Student: The target is a cupin from Sporolactobacillus, or possibly one domain of it.

Target sequence: MQLLTCETHSALKERLYHDEYQTVMHLSLKKGQSIPEHHGGDAAVTVIPVRGAIVFTASGQSEHLVPGKLVHLNAQELHSLSAEEDSDVVLVKSAAGPVGGC

Starting minibinder: SKNFYLVLSYDDYKGKYVVAVYDSNYKEVMRQYFDTEKQRDAYAEEQKMLLKQVGTLISENGNVFVYRQKAEYDEDAAKDILQPV

The two are predicted to dock like this:
């Protein structure tokens, strides 16, 4: 068991954990910062806000992403983010390709 | 020493603007396509913030920006930081 912590005074982006199955990243965004539409490459990504508020947009839908909500993205799925408040987000990137199409 | 190359370009076949990062062996670290130069340049500014975290800008020539990797990062960790969100 490893305890992982999102430090509020951390760098803009940190790798919290990495192995052959997954990579866990911490992303810090300042209020008003946005990341234009892009895709996460060949990894599926789970986006987990731990502090603040993000407007998350994918597939023409926008969601107000706050702690208690999370988003799953398939590989190559286009998305954008905009921070309404200073925010901390955990990204979990999976190394495995599509599994069974569930 | 290890370097990262940020390259801003236009792909004539796709008709798209490009942000790409390469390592010292010319291996692609990341690539993104945009419909407009403005969108590409906005993304590039966010990518430069990450590049300034893991490296130091040592050269800027046109649309090619060279960053020397900082000693406190190993290359694998730096590449993960440089991946898209």
């Amino acid at each position: 068991m490893q305890l992982l912590t999102c430090e509020t005074h951390s760098a803009l982006k940190e790798r919290l954990y990495h192995d052959e199955y997954q990579t866990v990243m911490h992303l810090s965004l300042k209020k008003g910062q946005s990341i234009p539409e892009h895709h996460g490459g060949d990894a599926a990504v789970t986006v987990i806000p731990v502090r603040g508020a993000i407007v998350f947009t994918a597939s023409g839908q926008s969601e107000h992403l706050v702690p208690g909500k999370l988003v799953h993205l398939n590989a190559q799925e286009l998305h954008s983010l905009s921070a309404e408040e200073d925010s901390d987000v955990v990204l979990v990137k999976s190394a495995a390709g599509p599994v069974g199409g569930c | 020493s290890k370097n990262f190359y940020l390259v801003l370009s236009y792909d004539d076949y796709k008709g798209k603007y490009v942000v790409a990062v390469y390592d010292s062996n010319y291996k692609e670290v990341m690539r993104q396509y945009f419909d407009t130069e403005k969108q590409r340049d906005a993304y590039a500014e966010e990518q430069k913030m990450l590049l300034k975290q893991v490296g130091t800008l040592i050269s800027e020539n046109g649309n090619v920006f060279v960053y020397r990797q900082k000693a406190e990062y190993d290359e694998d960790a730096a590449k993960d930081i440089l991946q898209p969100v």

Where does the binder sit?

Tutor: Across target strands bearing K13, R15 and I35, and loops that include L12, P36 and H38. Both the structures and the binding outcomes are computed rather than measured.

Student: With A77V and V85I, does the binder become less sticky toward the target?

Tutor: No, it is predicted to become far stickier, and this mutant becomes the baseline. In the binder's second helix, A77 only grazes target R15, whereas valine rests against it. At the binder's tip, isoleucine keeps valine's contacts with target L27, I35, L81 and L91, and its backbone hydrogen bonds to H38 and H79. Both changes add nonpolar surface, but their contributions cannot be separated.

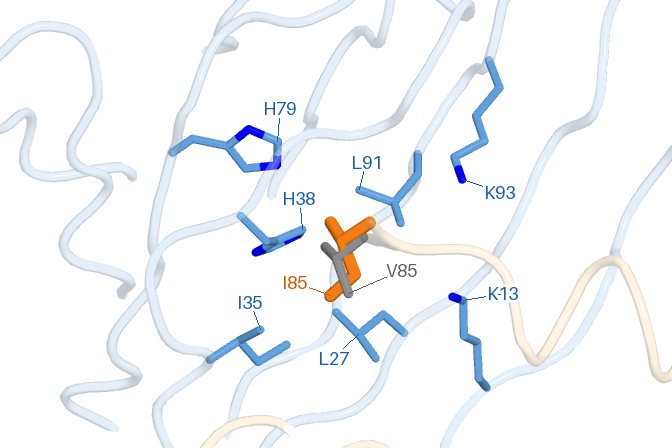
V85I, with the old side chain gray, the new one orange and target residues blue, including L27, I35, H38 and L91. The close-ups each come from a single predicted structure, whose polar contacts are dashed; some don't hold up in repeat predictions, and the text doesn't count them.

Student: Would V77G hurt the binder's grip?

Tutor: Yes, it would weaken predicted binding. Glycine hardly reaches target R15, and binder D80 loses contact with target M25. Removing the side chain probably costs packing, and glycine may also loosen the helix.

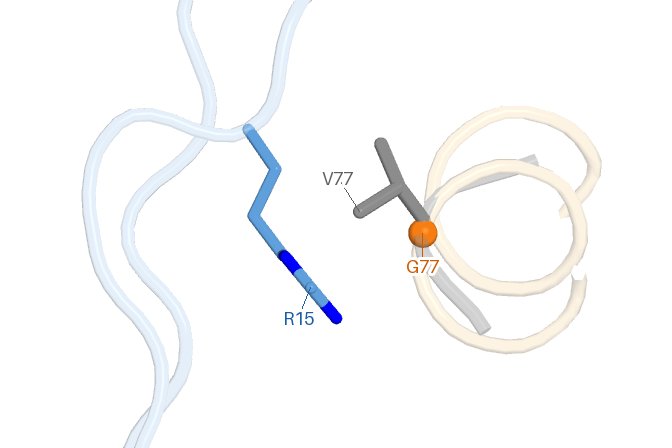
V77G beside target R15.

Student: In which direction does Q53V push binding?

Tutor: Sharply downward in the prediction. Q53, in the binder's first helix, hydrogen-bonds to the backbone of target L12 and K13. Valine's side chain cannot do that, a likely cause, though the mutant has no reliable modelled placement to inspect.

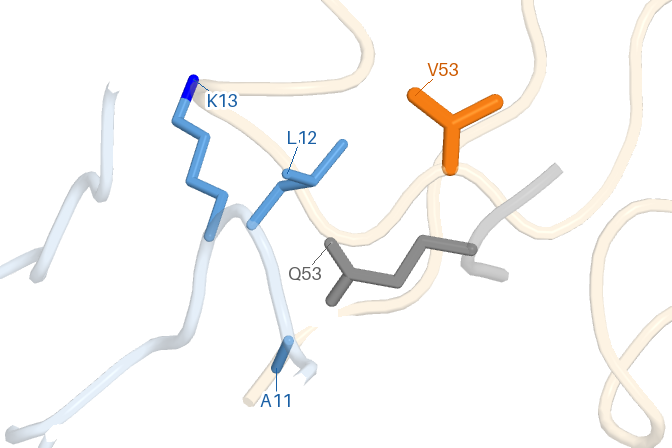
Q53V laid onto the baseline's pose, near target A11, L12 and K13.

Student: Does I81Y leave affinity intact?

Tutor: No, predicted affinity drops steeply. Binder I81, in the second helix, lies against target K13 and makes a backbone hydrogen bond to it. Tyrosine may be too bulky here, but how this mutant docks is uncertain.

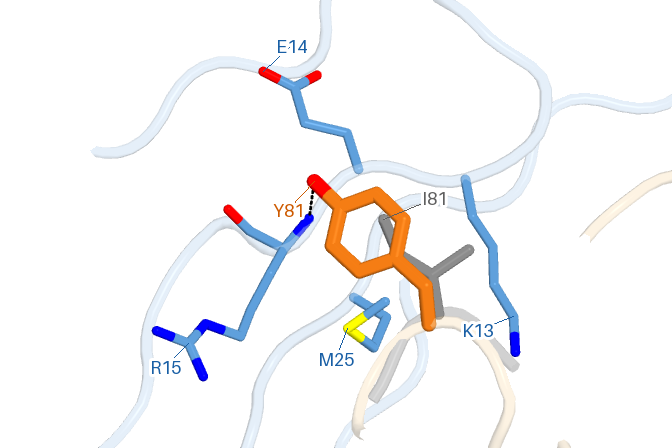
I81Y with target K13, E14, R15 and M25.

Student: Do L50D and D76E together make the binder less sticky?

Tutor: Yes, it is expected to be much less sticky. In the baseline, first-helix L50 nestles against target L12 and K13, while second-helix D76 forms a salt bridge with target R15. No dependable arrangement emerges for the mutant. Burying a charge at 50 could be costly, but the longer acid at 76 may matter too.

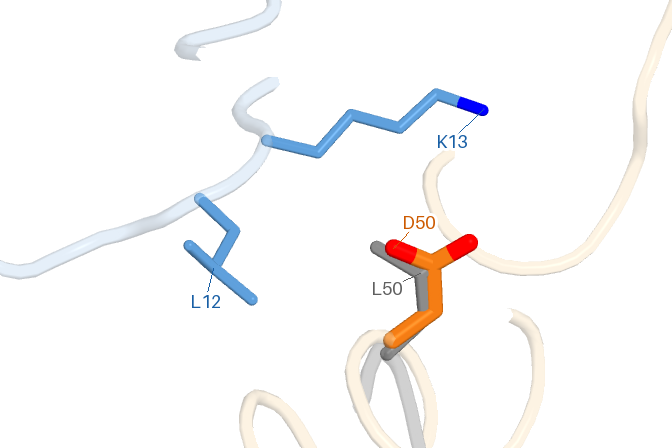
L50D laid onto the baseline's pose, beside target L12 and K13.

Student: Would E46D hurt the grip?

Tutor: Yes, modelled binding weakens. E46, in the binder's first helix, hydrogen-bonds to target Q33. Aspartate keeps the charge but only brushes target S34, I35 and P36, suggesting that it is too short.

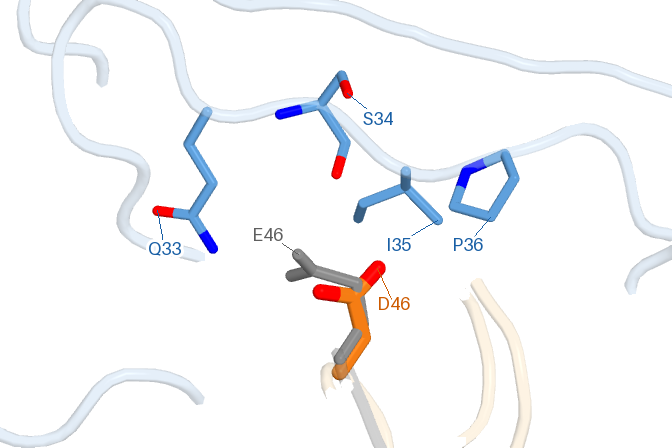
E46D near target Q33, S34, I35 and P36.

Student: Which way do F34I and L50R push binding?

Tutor: Far downward, as computed. Position 34, in the binder's third strand, trades a faint contact with target E37 for one with P36. Arginine at 50 replaces leucine's packing with a positive charge near target K13, which plausibly repels it. Binder Q53 also loses its bond to target L12, and contacts shift along the target's P36 to H39 loop. Neither change can be blamed alone.

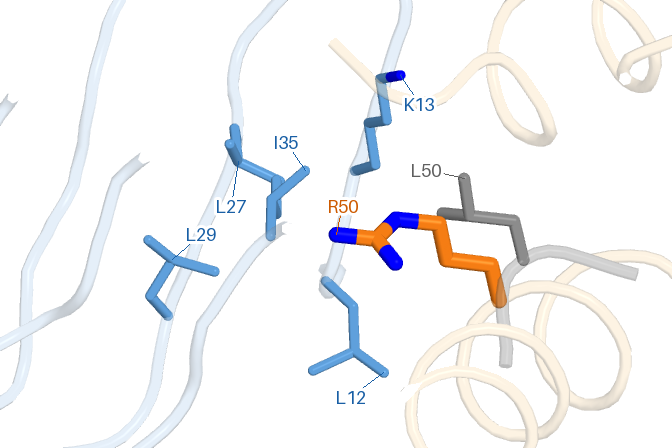
L50R among target L12, K13, L27, L29 and I35.

Student: Is affinity intact after E46Y?

Tutor: Predicted affinity actually increases, so Y46 joins V77 and I85 in the baseline. The hydrogen bond to target Q33 gives way to packing against I35, and binder A42 now meets target P36. An aromatic ring seems to suit this nonpolar patch better than either acid.

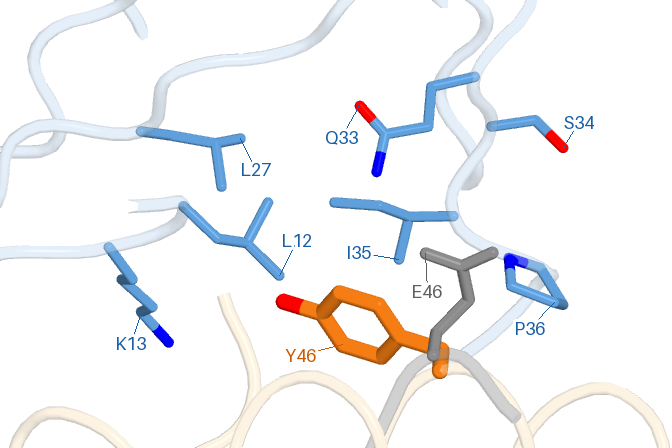
E46Y with target residues including Q33, I35 and P36.

Student: With P84I, does the binder become less sticky?

Tutor: Yes, less sticky in the prediction. Both residues, in the binder's tail, touch target H39 and G40, but the backbone hydrogen bond to target K93 disappears. Proline's rigidity may position that bond, and a new contact between binder I85 and target V45 apparently does not compensate.

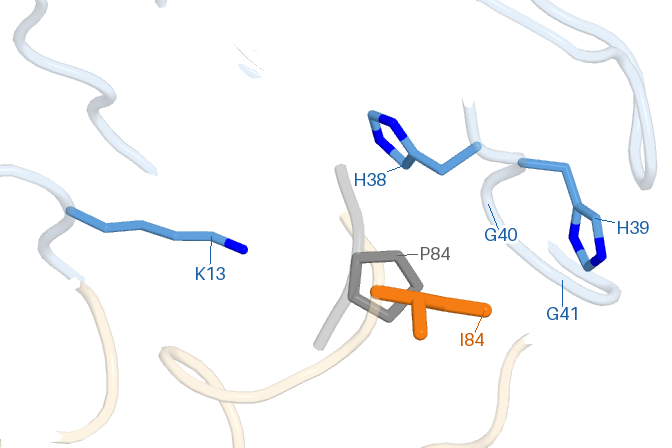
P84I near target H38, H39 and G40.

Student: Would A42I with I81L hurt the grip?

Tutor: Yes, binding is expected to weaken. First-helix position 42 still touches target P36. Leucine at binder position 81 keeps the packing and backbone bond with target K13 and also reaches E14, R15 and M25. These contacts do not explain the loss.

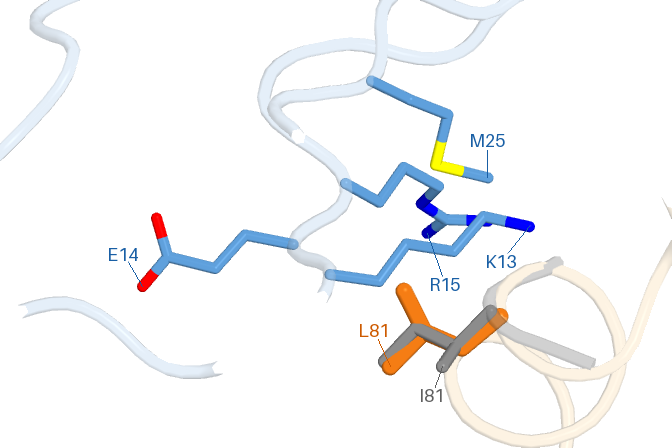
I81L beside target K13, E14, R15 and M25.

Student: In which direction do L50Y and D80V push binding?

Tutor: Strongly downward, by prediction. Tyrosine adds target L27 to leucine's contacts with L12 and K13. At second-helix position 80, valine touches target R15 and M25 but cannot keep aspartate's salt bridge to R15. Binder D76 loses its bridge too, and binder Q53 its bond to target L12. The lost polar interactions probably outweigh the added packing, though either change could be responsible.

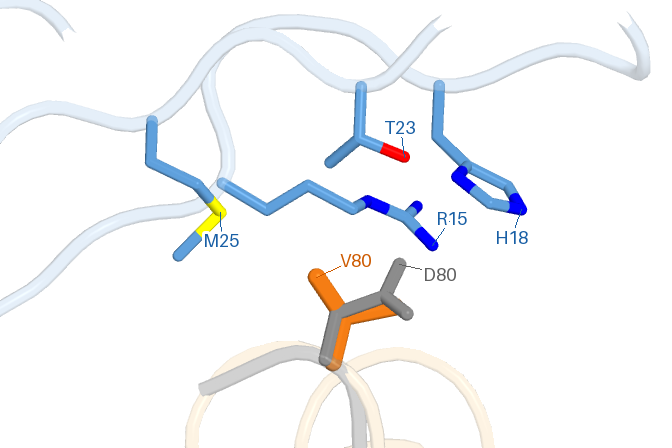
D80V with target R15, H18, T23 and M25.

Student: Do F34I and Y46R leave affinity intact?

Tutor: No, computed affinity falls a long way. Binder position 34 loses its glancing contact with target E37. Arginine lies against target I35 as tyrosine does, but binder A42 parts from target P36. A charge may suit that patch poorly, or F34 may support the binder's fold; this pair cannot tell us which.

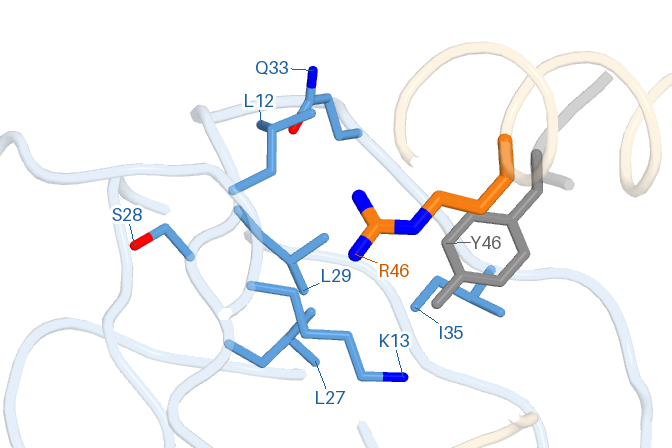
Y46R near target K13, L27, Q33 and I35.

Student: With L50I and V77A, is the binder less sticky?

Tutor: Yes, it is modelled as far less sticky. Isoleucine retains leucine's contacts with target L12 and K13, while alanine scarcely reaches R15, and binder D80 gains a hydrogen bond to target H18. Reduced packing at 77 fits the glycine result, but isoleucine's branching near the backbone may also disturb the first helix.

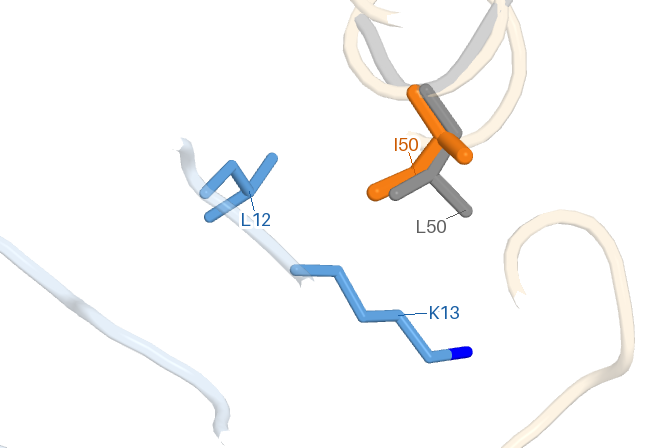
L50I beside target L12 and K13.

Student: Would N61D hurt the grip?

Tutor: No, predicted binding holds about steady. This position in the binder's fourth strand makes no consistent target contact with either side chain, which probably explains the tolerance. The baseline keeps N61.

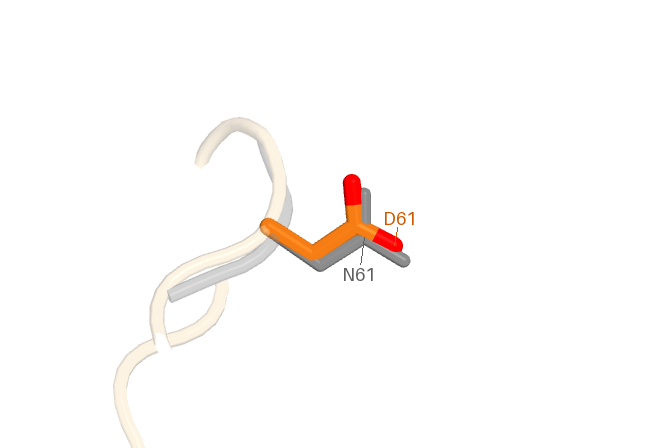
N61D, with no target residue close enough to be drawn.

Student: Which way does I81E push binding?

Tutor: Steeply downward in the prediction. Glutamate touches target K13, E14, R15 and M25 and hydrogen-bonds to the R15 backbone, but isoleucine's backbone bond to K13 is gone. Binder D76 also loses its salt bridge, and binder Y43 and P84 lose contact with target P36 and G40, respectively. The acid seems to unsettle the wider interface.

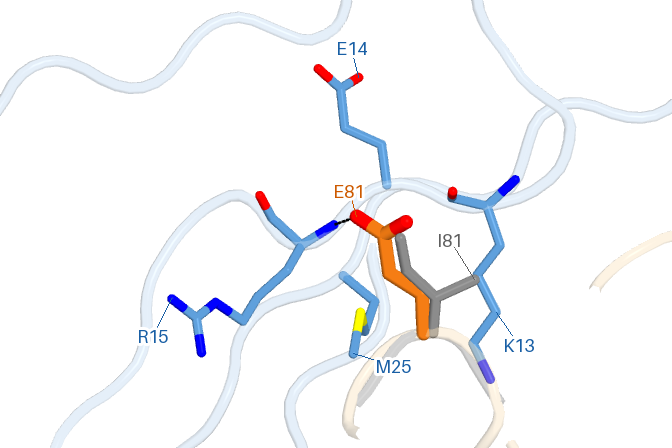
I81E among target K13, E14, R15 and M25.

Student: Do Y43I and Q83E leave affinity intact?

Tutor: No, predicted affinity drops. First-helix position 43 still meets target P36 and H38, and tail position 83 keeps its backbone bond to target K13. However, binder I85 loses its backbone bonds to target H38 and H79, so one or both changes may displace the tip.

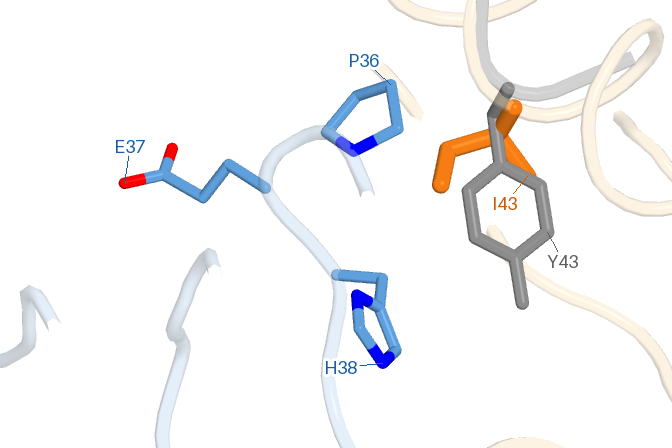
Y43I near target P36, E37 and H38.

Student: Which design comes out best overall?

Tutor: The one carrying E46Y, A77V and V85I. It is predicted to bind far better than the start, with a confidently modelled interface.

Its sequence: SKNFYLVLSYDDYKGKYVVAVYDSNYKEVMRQYFDTEKQRDAYAEYQKMLLKQVGTLISENGNVFVYRQKAEYDEDVAKDILQPI

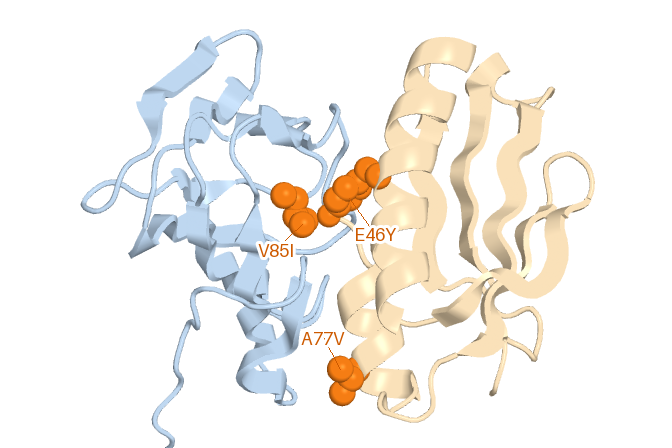
The whole final complex, with the target pale blue, the binder pale orange and side chains that differ from the start as orange spheres.

Student: What does this target want from a binder?

Tutor: The predictions favor well-fitted packing around backbone hydrogen bonds. In the binder's first helix, that means an aromatic Y46 against target I35 and a glutamine at 53 to bond with the backbone of target L12 and K13. In the second helix, they favor valine at 77 against target R15, flanked by acidic D76 and D80, and isoleucine at 81 against target K13. In the tail, P84 bonds to target K93, while nonpolar I85 sits against target L81 and L91 with its backbone held by H38 and H79.

They disfavor a short acid at binder position 46, valine at 53, glycine at 77, tyrosine or glutamate at 81, and isoleucine at 84. Keeping binder F34, Y43 and L50 also looks prudent, although the evidence for them, as for D76, D80 and I85, comes from paired changes. Extra contacts alone do not ensure better predicted binding, especially when backbone bonds or salt bridges are lost in exchange.